# Reading a Helical Interface: Greasy Stripes, Glutamines and Charge

How does a small protein hold a surface that is oily in one place and polar in the next? The target is a DUF4939 domain-containing protein from *Agaricus bisporus*, and the sequence shown may be only one domain of it. Its long first helix carries a stripe of leucine and isoleucine edged with glutamines, which offer hydrogen bonds. A later helix mixes valine, alanine and isoleucine with arginine, lysine and glutamate. A binder must cover the oily patches without leaving the polar groups unsatisfied.

Target sequence: MATGQQILDQLNAQQNLIAQLQQQLATLQNNQAQGPPGPQGPTRAPAPQPVVNVSHIDVAKPKIFSGEGRELNVFITACKIYLELKMADREPEDKITWILSYVQGGAAESWKENIMEMIEDNEEEAPASTEELFDSL

The starting binder is an 88-residue minibinder of three helices. Helices 1 and 2 lie mostly along the target's first helix, while helix 3 faces the later one.

Starting binder sequence: MIPEMRFSVAVLEQAISALENNPPDGPQAIELRRLRRTVYAAAANLMNMEMDATAEAERNGTEEEKAALAEIRKSVDEIWEAVMRMLQ

Backbone model:
Amino acid sequence: MATGQQILDQLNAQQNLIAQLQQQLATLQNNQAQGPPGPQGPTRAPAPQPVVNVSHIDVAKPKIFSGEGRELNVFITACKIYLELKMADREPEDKITWILSYVQGGAAESWKENIMEMIEDNEEEAPASTEELFDSL
Amino acid sequence: MIPEMRFSVAVLEQAISALENNPPDGPQAIELRRLRRTVYAAAANLMNMEMDATAEAERNGTEEEKAALAEIRKSVDEIWEAVMRMLQ
């Protein structure tokens, strides 16, 4: 069950993401609609910032995955998004370990234990990338 | 939380349309990659919000709330299909 603080964090993250989407759509529309824009005139508001530092993006961590079928696609997508936005420069082994930290319980527990054993034993079947890990789900 | 989810659906649909209507390798490729990443994050979080809200409404919700969440769920499923197409 989600706590009150978790619900508020989730709502705040969504509101920030939606505001970012609206800014990104406005940027695309401006770039398509006009070539080099003429002077924007003396406006009191500054232009929207053109560059977003990826480390400043508020990205929700995935919820714990326990093996439910409908949740699988949500989990994989949430992991991929977090990895792309927050961990793009990390080694594949670090990314795999991070993904596994969000797998707990249910039907997923035995799958996780098997993957961890393959990694510990340095088996050729162990996933070498996050894509191989997701494919084995 | 229902009004916030409906707003999220509307904005996500606009963003998905923008992604579908623009060439990924064109002069705006960097902006489209940024947009795609933000769409993925917002869609995933919205699905989590809808799942939590639906579970709560089944325990304590009115029939009006359940009906509104069923409509939101349909929209979320359609958004998710579009997101999955973008991953392939």

No laboratory test stands behind any of this: structures and binding effects alike are computed. Each variant is compared with the incumbent, the best design so far, and its substitutions are kept only if it takes that place.

## Helix 2 and its partner, helix 3

**Do R34K and D52T together strengthen the binder's grip on the target?**

No, predicted binding stays about the same, and the starting design remains the incumbent. Both residues sit on binder helix 2. R34 bonds to target Q24 through its backbone, and K34 does the same. D52 only grazes target A2 and Q10, whereas T52 hydrogen-bonds to Q10. The pose also shifts, so the new bond can't be judged alone; one polar contact at the edge may simply be worth little.

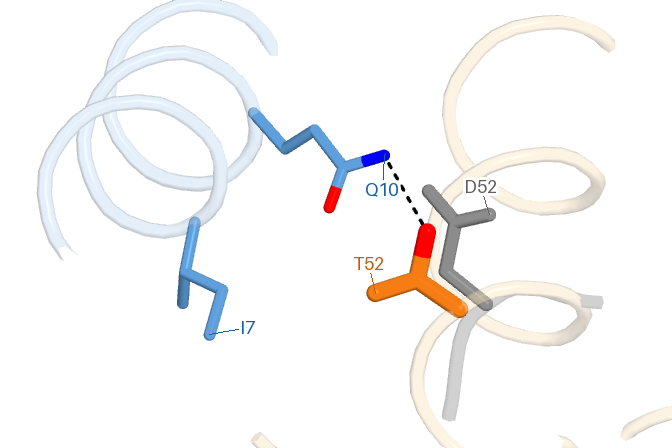
Close-up of D52T near target residues I7 and Q10 (blue), with the old side chain in gray, the new one in orange, and the old binder laid onto the new pose. Only one of the repeated predictions is pictured each time, with dashes for its possible hydrogen bonds; some don't hold up in repeat predictions, and the text doesn't count them.

**How does the variant with R34N and R73E stack up against the incumbent?**

Far ahead of it, by prediction, so N34 and E73 are both carried forward. N34, on helix 2, keeps the backbone bond to target Q24. On helix 3, R73 has no steady target contact, but E73 forms a salt bridge with target R70. Replacing a positive charge with a negative one beside an arginine plausibly helps. Still, the substitutions arrive together, the pose shifts, and binder Q28 gains hydrogen bonds to Q32 and the backbone of L28, so neither can claim the credit.

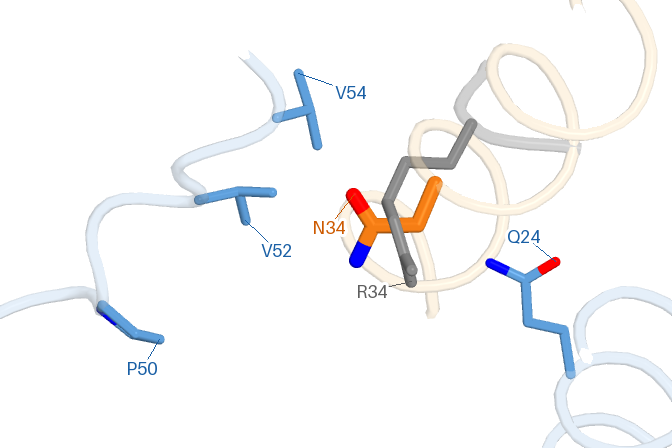
Close-up of R34N with target residues Q24, P50, V52 and V54.

## Where helices 1 and 2 close over the target

**What is the binding outcome of F7Q?**

A large predicted reduction; F7 stays. This helix 1 residue rests its ring against target I18 and Q22. Q7 still touches I18 but loses Q22. Farther off, binder A41 loses I57, and N48 loses its hydrogen bond to the backbone of K61. The likely reason is that a polar side chain covers oily I18 less well than an aromatic ring does.

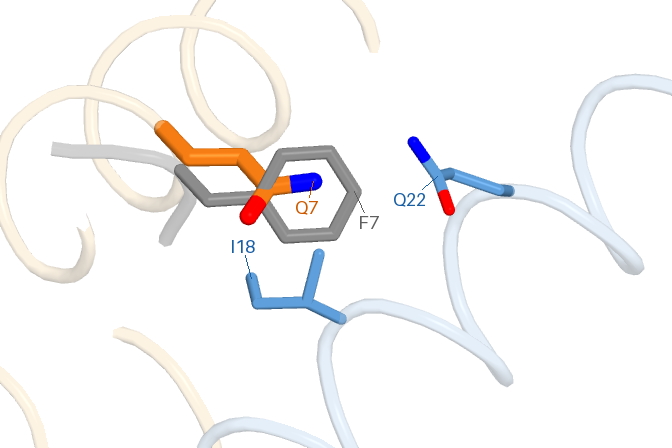
Close-up of F7Q with target residues I18 and Q22.

**Could A41N give the binder a tighter hold on the target?**

No, the modelled hold is far looser, and A41 is retained. A41 sits on helix 2, tucked against target L17 and I57. N41 keeps L17 but loses I57. The pose moves, and neighbors suffer: R37 lets go of V54 and L85, and Y40 of I81. Asparagine is bulkier and more polar than alanine, which probably suits this oily spot poorly.

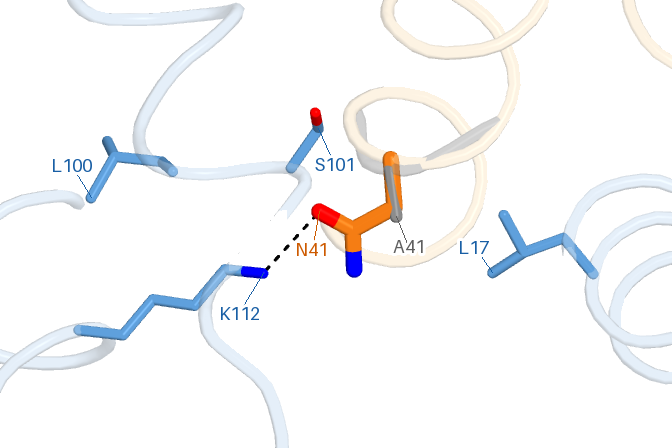
Close-up of A41N with target residues L17, L100, S101 and K112, and the old binder laid onto the new pose.

**Tell me if R37L combined with A41Y compromises binding.**

Yes, binding is predicted to be badly compromised, so neither substitution is kept. Both positions are on helix 2. R37 touches target V54 and L85, but L37 has no steady target contact. Y41 stays on L17 and trades I57 for V59 and A60. Elsewhere, Q28 loses both its hydrogen bonds and L35 loses L25. Tyrosine's bulk may be too much for a site that holds alanine, though the lost R37 contacts could matter as much.

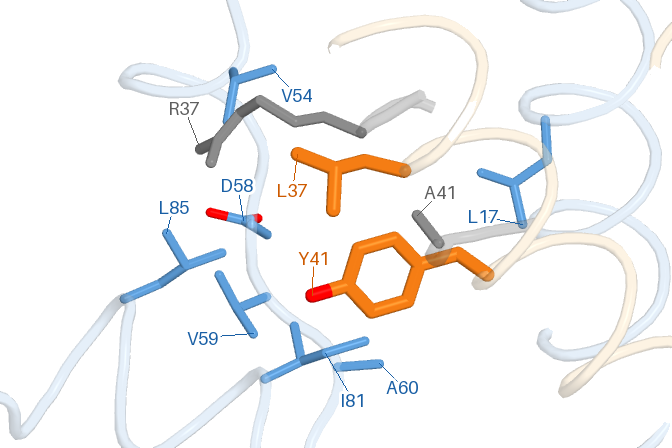
Close-up of A41Y and R37L with target residues L17, V54, D58, V59, A60, I81 and L85.

## Along helix 1, and across to helix 2

**Do E4I and Y40A strengthen the binding of the binder to the target?**

No, predicted binding gets far weaker, and the incumbent is unchanged. At the start of helix 1, E4 and I4 both lie against target L11, so little changes there. On helix 2, Y40 touches I81 and L85, while A40 reaches only I81. N48 also loses K63, and W80 loses A78. The missing aromatic ring at position 40 is the more visible loss, but the pair isn't separated here.

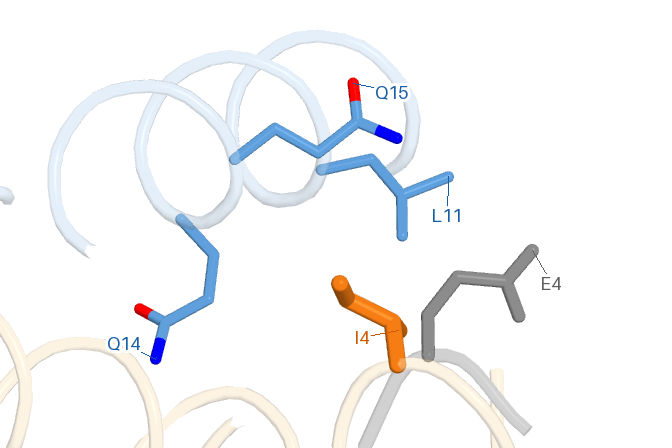
Close-up of E4I with target residues L11, Q14 and Q15.

**How does the S8Y variant compare with the incumbent on binding?**

Roughly level, according to the model, so S8 remains. S8, on helix 1, hydrogen-bonds to target Q14 and touches I18. Y8 lies against both residues but no longer makes the bond. Around it, M1 gains L11 as E4 loses it, F7 loses Q22, and Q28 loses its bond to the backbone of L28. Tyrosine's larger surface may make up for the missing hydrogen bond.

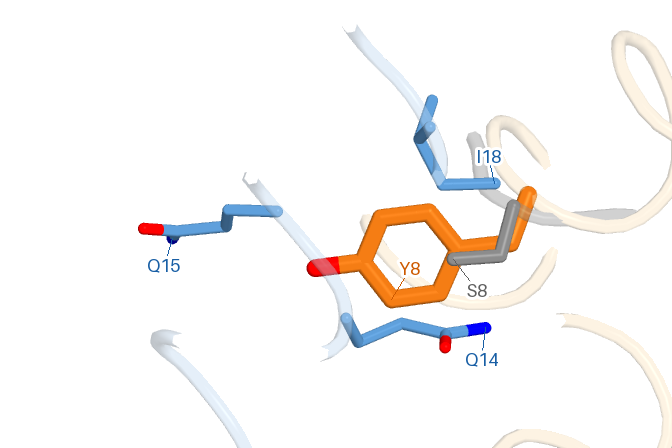
Close-up of S8Y with target residues Q14, Q15 and I18.

**What is the binding outcome when A15F and N22L are made together?**

A large predicted reduction, and neither is adopted. In the incumbent, A15 on helix 1 sits against target L25, and N22, in the loop after that helix, hydrogen-bonds to Q32. For the variant, the model can't settle on a trustworthy arrangement, so there are no new contacts to interpret. F15 adds bulk and L22 gives up a polar group; either, or both, could be to blame.

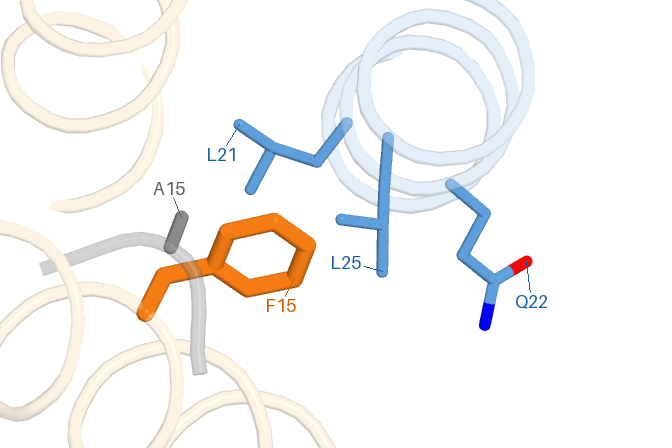
Close-up of A15F with target residues L21, Q22 and L25.

**Could F7Y with M49I give the binder a tighter hold?**

No, the expected hold stays similar, and F7 and M49 are kept. On helix 1, Y7 still rests on target I18 and now hydrogen-bonds to Q22. On helix 2, I49 keeps M49's neighbors Q10 and Q14 and adds L11. Meanwhile, Y40 loses L85. Tyrosine preserves the aromatic ring at position 7, which may be why this swap is tolerated where glutamine isn't.

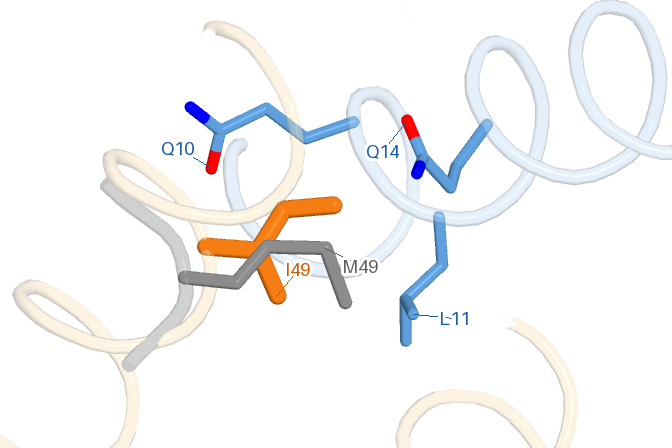
Close-up of M49I with target residues Q10, L11 and Q14.

## The face of helix 3

**Tell me if M84E compromises binding.**

It doesn't; it is predicted to strengthen it, and E84 joins the incumbent. M84 lies near the end of helix 3, against target N73 and T77. E84 still touches T77 and hydrogen-bonds to N73, while D52 on helix 2 gains a bond to Q10. With polar residues for neighbors, a side chain able to hydrogen-bond plausibly fits better than an oily one.

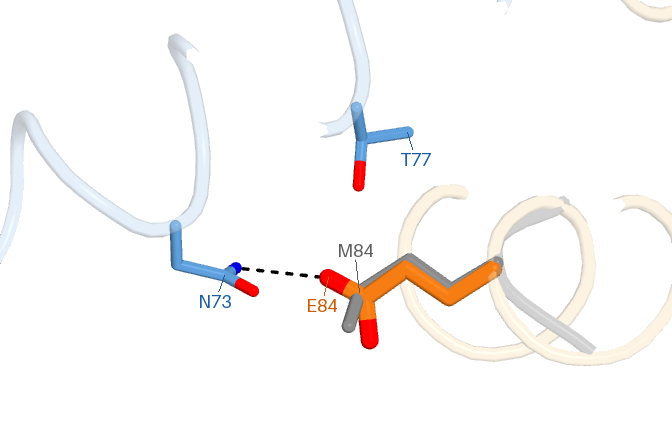
Close-up of M84E with target residues N73 and T77.

**Does K74R strengthen the binder's hold on the target?**

No, predicted binding stays about the same, and K74 is kept. Position 74 is on helix 3, but neither lysine nor arginine there makes a steady target contact. The two also carry the same positive charge, so a level result is unsurprising.

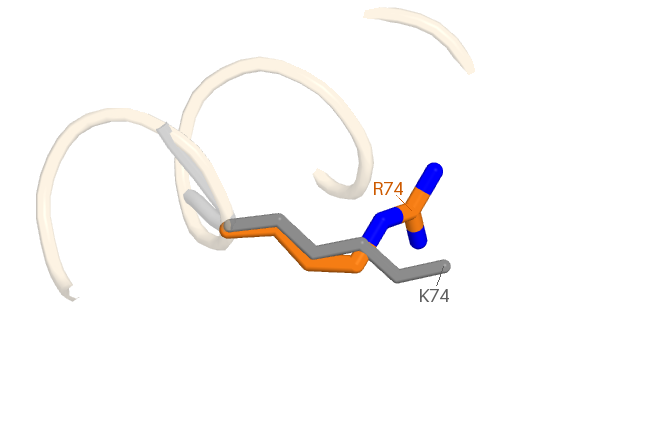
Close-up of K74R, with no target residue close enough to be drawn.

**How does the W80R variant stack up against the incumbent?**

Ahead of it, by prediction, so R80 is carried forward. W80, on helix 3, covers target V74, T77, A78 and I81. R80 gives up A78 and I81, but it touches N73, V74 and T77 and hydrogen-bonds to T77. M47 on helix 2 now reaches T77 and A78. There are costs: binder E73 and D77 lose their salt bridges with R70, and E84 loses its bond to N73. Arginine probably suits this mixed surface because it combines a long side chain with a polar end.

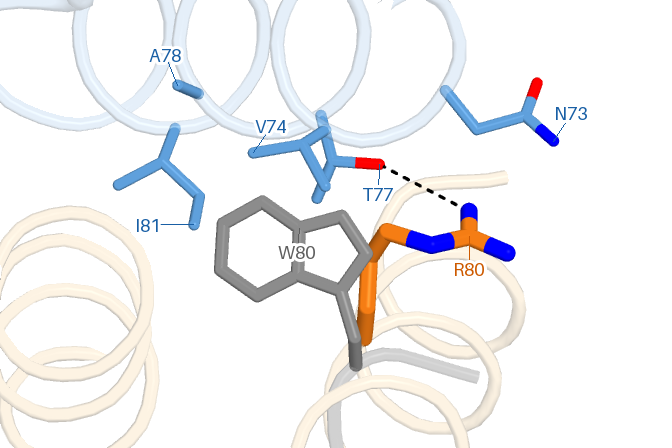
Close-up of W80R with target residues N73, V74, T77, A78 and I81.

**What is the binding outcome of V11N paired with E84W?**

No meaningful shift is predicted, so V11 and E84 stay. On helix 1, V11 touches target I18, L21 and Q22; N11 loses L21 but hydrogen-bonds to Q22. On helix 3, E84 now bonds to T77 and forms a salt bridge with K80. W84 gives up both, resting on I76 and T77 instead. Gains and losses may balance, but the pair can't show what each substitution does alone.

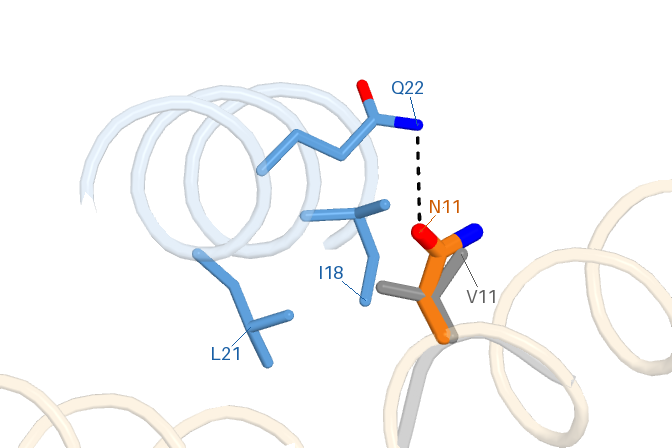
Close-up of V11N with target residues I18, L21 and Q22.

## The outer contacts

**Could E4Y give the binder a tighter hold on the target?**

No, the computed hold stays similar, and E4 is retained. At the start of helix 1, E4 lies against target L11, while Y4 turns to Q14 and Q15. Nearby, F7 loses Q22 and S8 loses its hydrogen bond to Q14. The new contacts seem to offset the old ones at this outlying position.

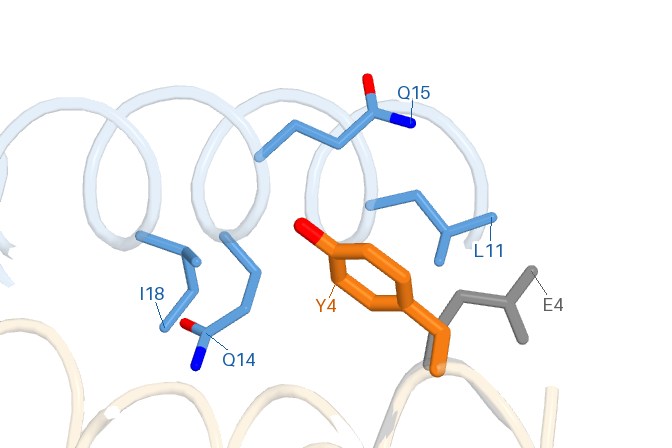
Close-up of E4Y with target residues L11, Q14, Q15 and I18.

**Tell me if L32M and Y40F compromise binding.**

No, binding is predicted to remain intact, at about the incumbent's level, and neither change is adopted. On helix 2, M32 still covers target L28 as L32 does, and F40 keeps all three of Y40's neighbors: I81, E84 and L85. Q28 loses its bond to Q32, and L35 loses L25. Both substitutions preserve oily surface, and F40 also keeps the aromatic ring, which probably explains the tolerance.

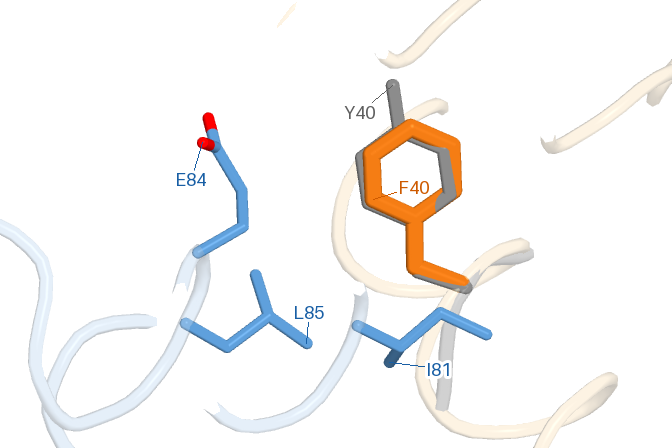
Close-up of Y40F with target residues I81, E84 and L85.

**Does L87N strengthen binding to the target?**

No, the model puts it at about the same strength, and L87 stays. L87, near the tail of helix 3, touches target K80 and E84, and N87 merely brushes them. R37 gains V54, while F7 loses Q22 and Y40 loses L85. An oily side chain beside two charged residues may contribute little, so losing it costs little.

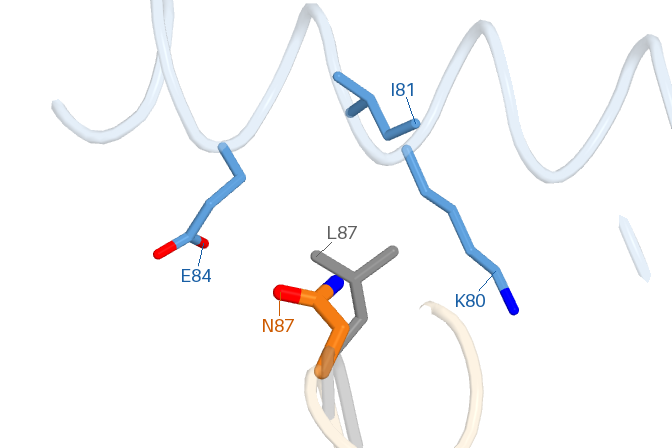
Close-up of L87N with target residues K80, I81 and E84.

## The small residues of helix 2

**How does the A42Y variant compare with the incumbent?**

Behind it, by prediction, so A42 remains. A42, on helix 2, rests on target L17, and its backbone bonds to Q14. Y42 gains contact with I18 and L21 but loses that backbone bond. S8 on helix 1 also loses both Q14 and I18. The larger side chain probably crowds a tight spot, displacing contacts already in place.

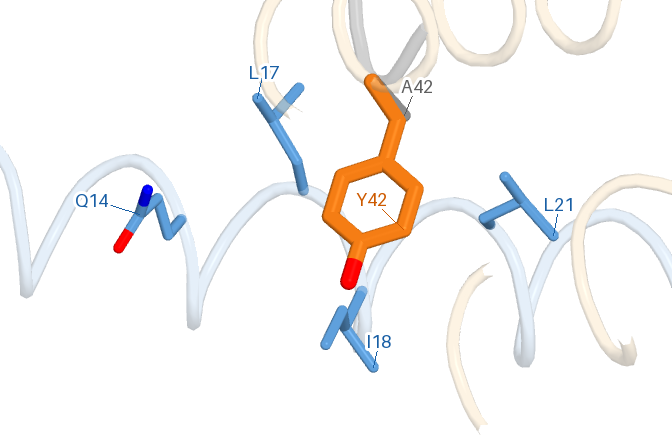
Close-up of A42Y with target residues Q14, L17, I18 and L21.

**What is the binding outcome of A44K?**

A large predicted reduction; A44 is kept. This helix 2 alanine sits against target I81. K44 actually gains neighbors, touching V59 and A78 as well and hydrogen-bonding to the backbone of A60. E50 and E73 also gain salt bridges with R70, though A41 loses I57 and N48 loses its bond to the backbone of K61. The contact tally doesn't explain so large a drop; one possibility is the cost of placing a charge among oily residues.

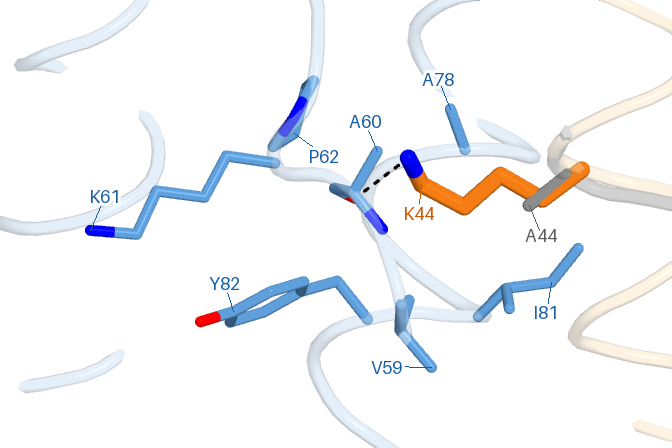
Close-up of A44K with target residues V59, A60, K61, P62, A78, I81 and Y82.

**Could L12I with M47F give the binder a tighter hold?**

No, the modelled hold stays similar, and L12 and M47 are retained. On helix 1, I12 swaps target L21 for I18. On helix 2, F47 keeps V74 and T77 but loses A78. A42 loses L17, and M51 loses E71. Each substitution exchanges one oily side chain for another, which fits a level result.

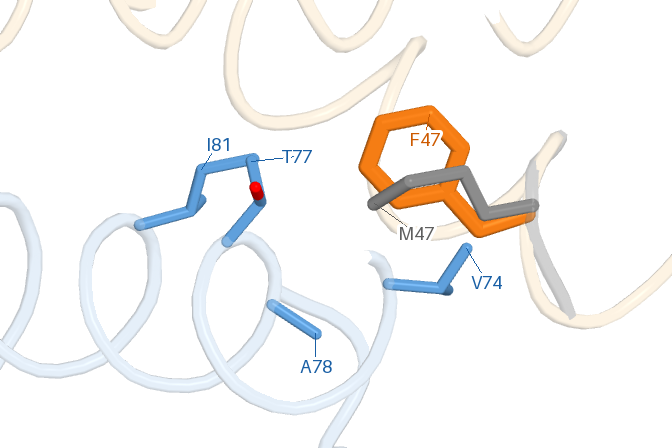
Close-up of M47F with target residues V74, T77, A78 and I81.

## The finished binder

The best design is therefore the incumbent carrying R34N, R73E, M84E and W80R, predicted to bind far better than the start.

Final binder sequence: MIPEMRFSVAVLEQAISALENNPPDGPQAIELRNLRRTVYAAAANLMNMEMDATAEAERNGTEEEKAALAEIEKSVDEIREAVERMLQ

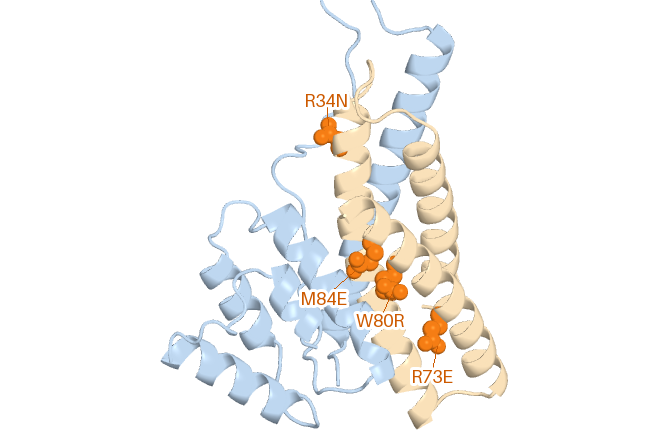
The whole final complex, with the target in pale blue, the binder in pale orange, and the side chains that differ from the start as orange spheres.

## What this target wants from a binder

Along the target's first helix, the predictions favor an aromatic side chain at binder position 7, over I18: glutamine fares far worse, while tyrosine holds level alongside M49I. Positions 12 and 32 accept other oily side chains, at least in the pairs tried. Position 11 is less strict, since asparagine there, paired with E84W, breaks even.

Where helix 2 comes close, the predictions favor small, uncharged residues. A41 tolerates neither asparagine nor, with R37L alongside, tyrosine. A42 loses ground to tyrosine, and A44 loses heavily to lysine. Position 40 appears to want an aromatic ring: phenylalanine holds level beside L32M, while alanine appears in a far weaker variant that also carries E4I.

Facing the later target helix, polar and charged side chains do well. E84 and R80 each bring a predicted gain alone, near N73, T77 and K80. E73 is less certain, because it arrives with R34N and its salt bridge to R70 is absent from the final model. Positions 4, 8, 74 and 87 look forgiving to the single substitutions that break even there.

What to avoid is bulk or charge where helix 2 sits close, and the loss of the ring at position 7. The pairing of A15F with N22L is also best avoided, although which half does the harm is unknown. Above all, more contacts don't guarantee a better predicted binder, as A44K shows.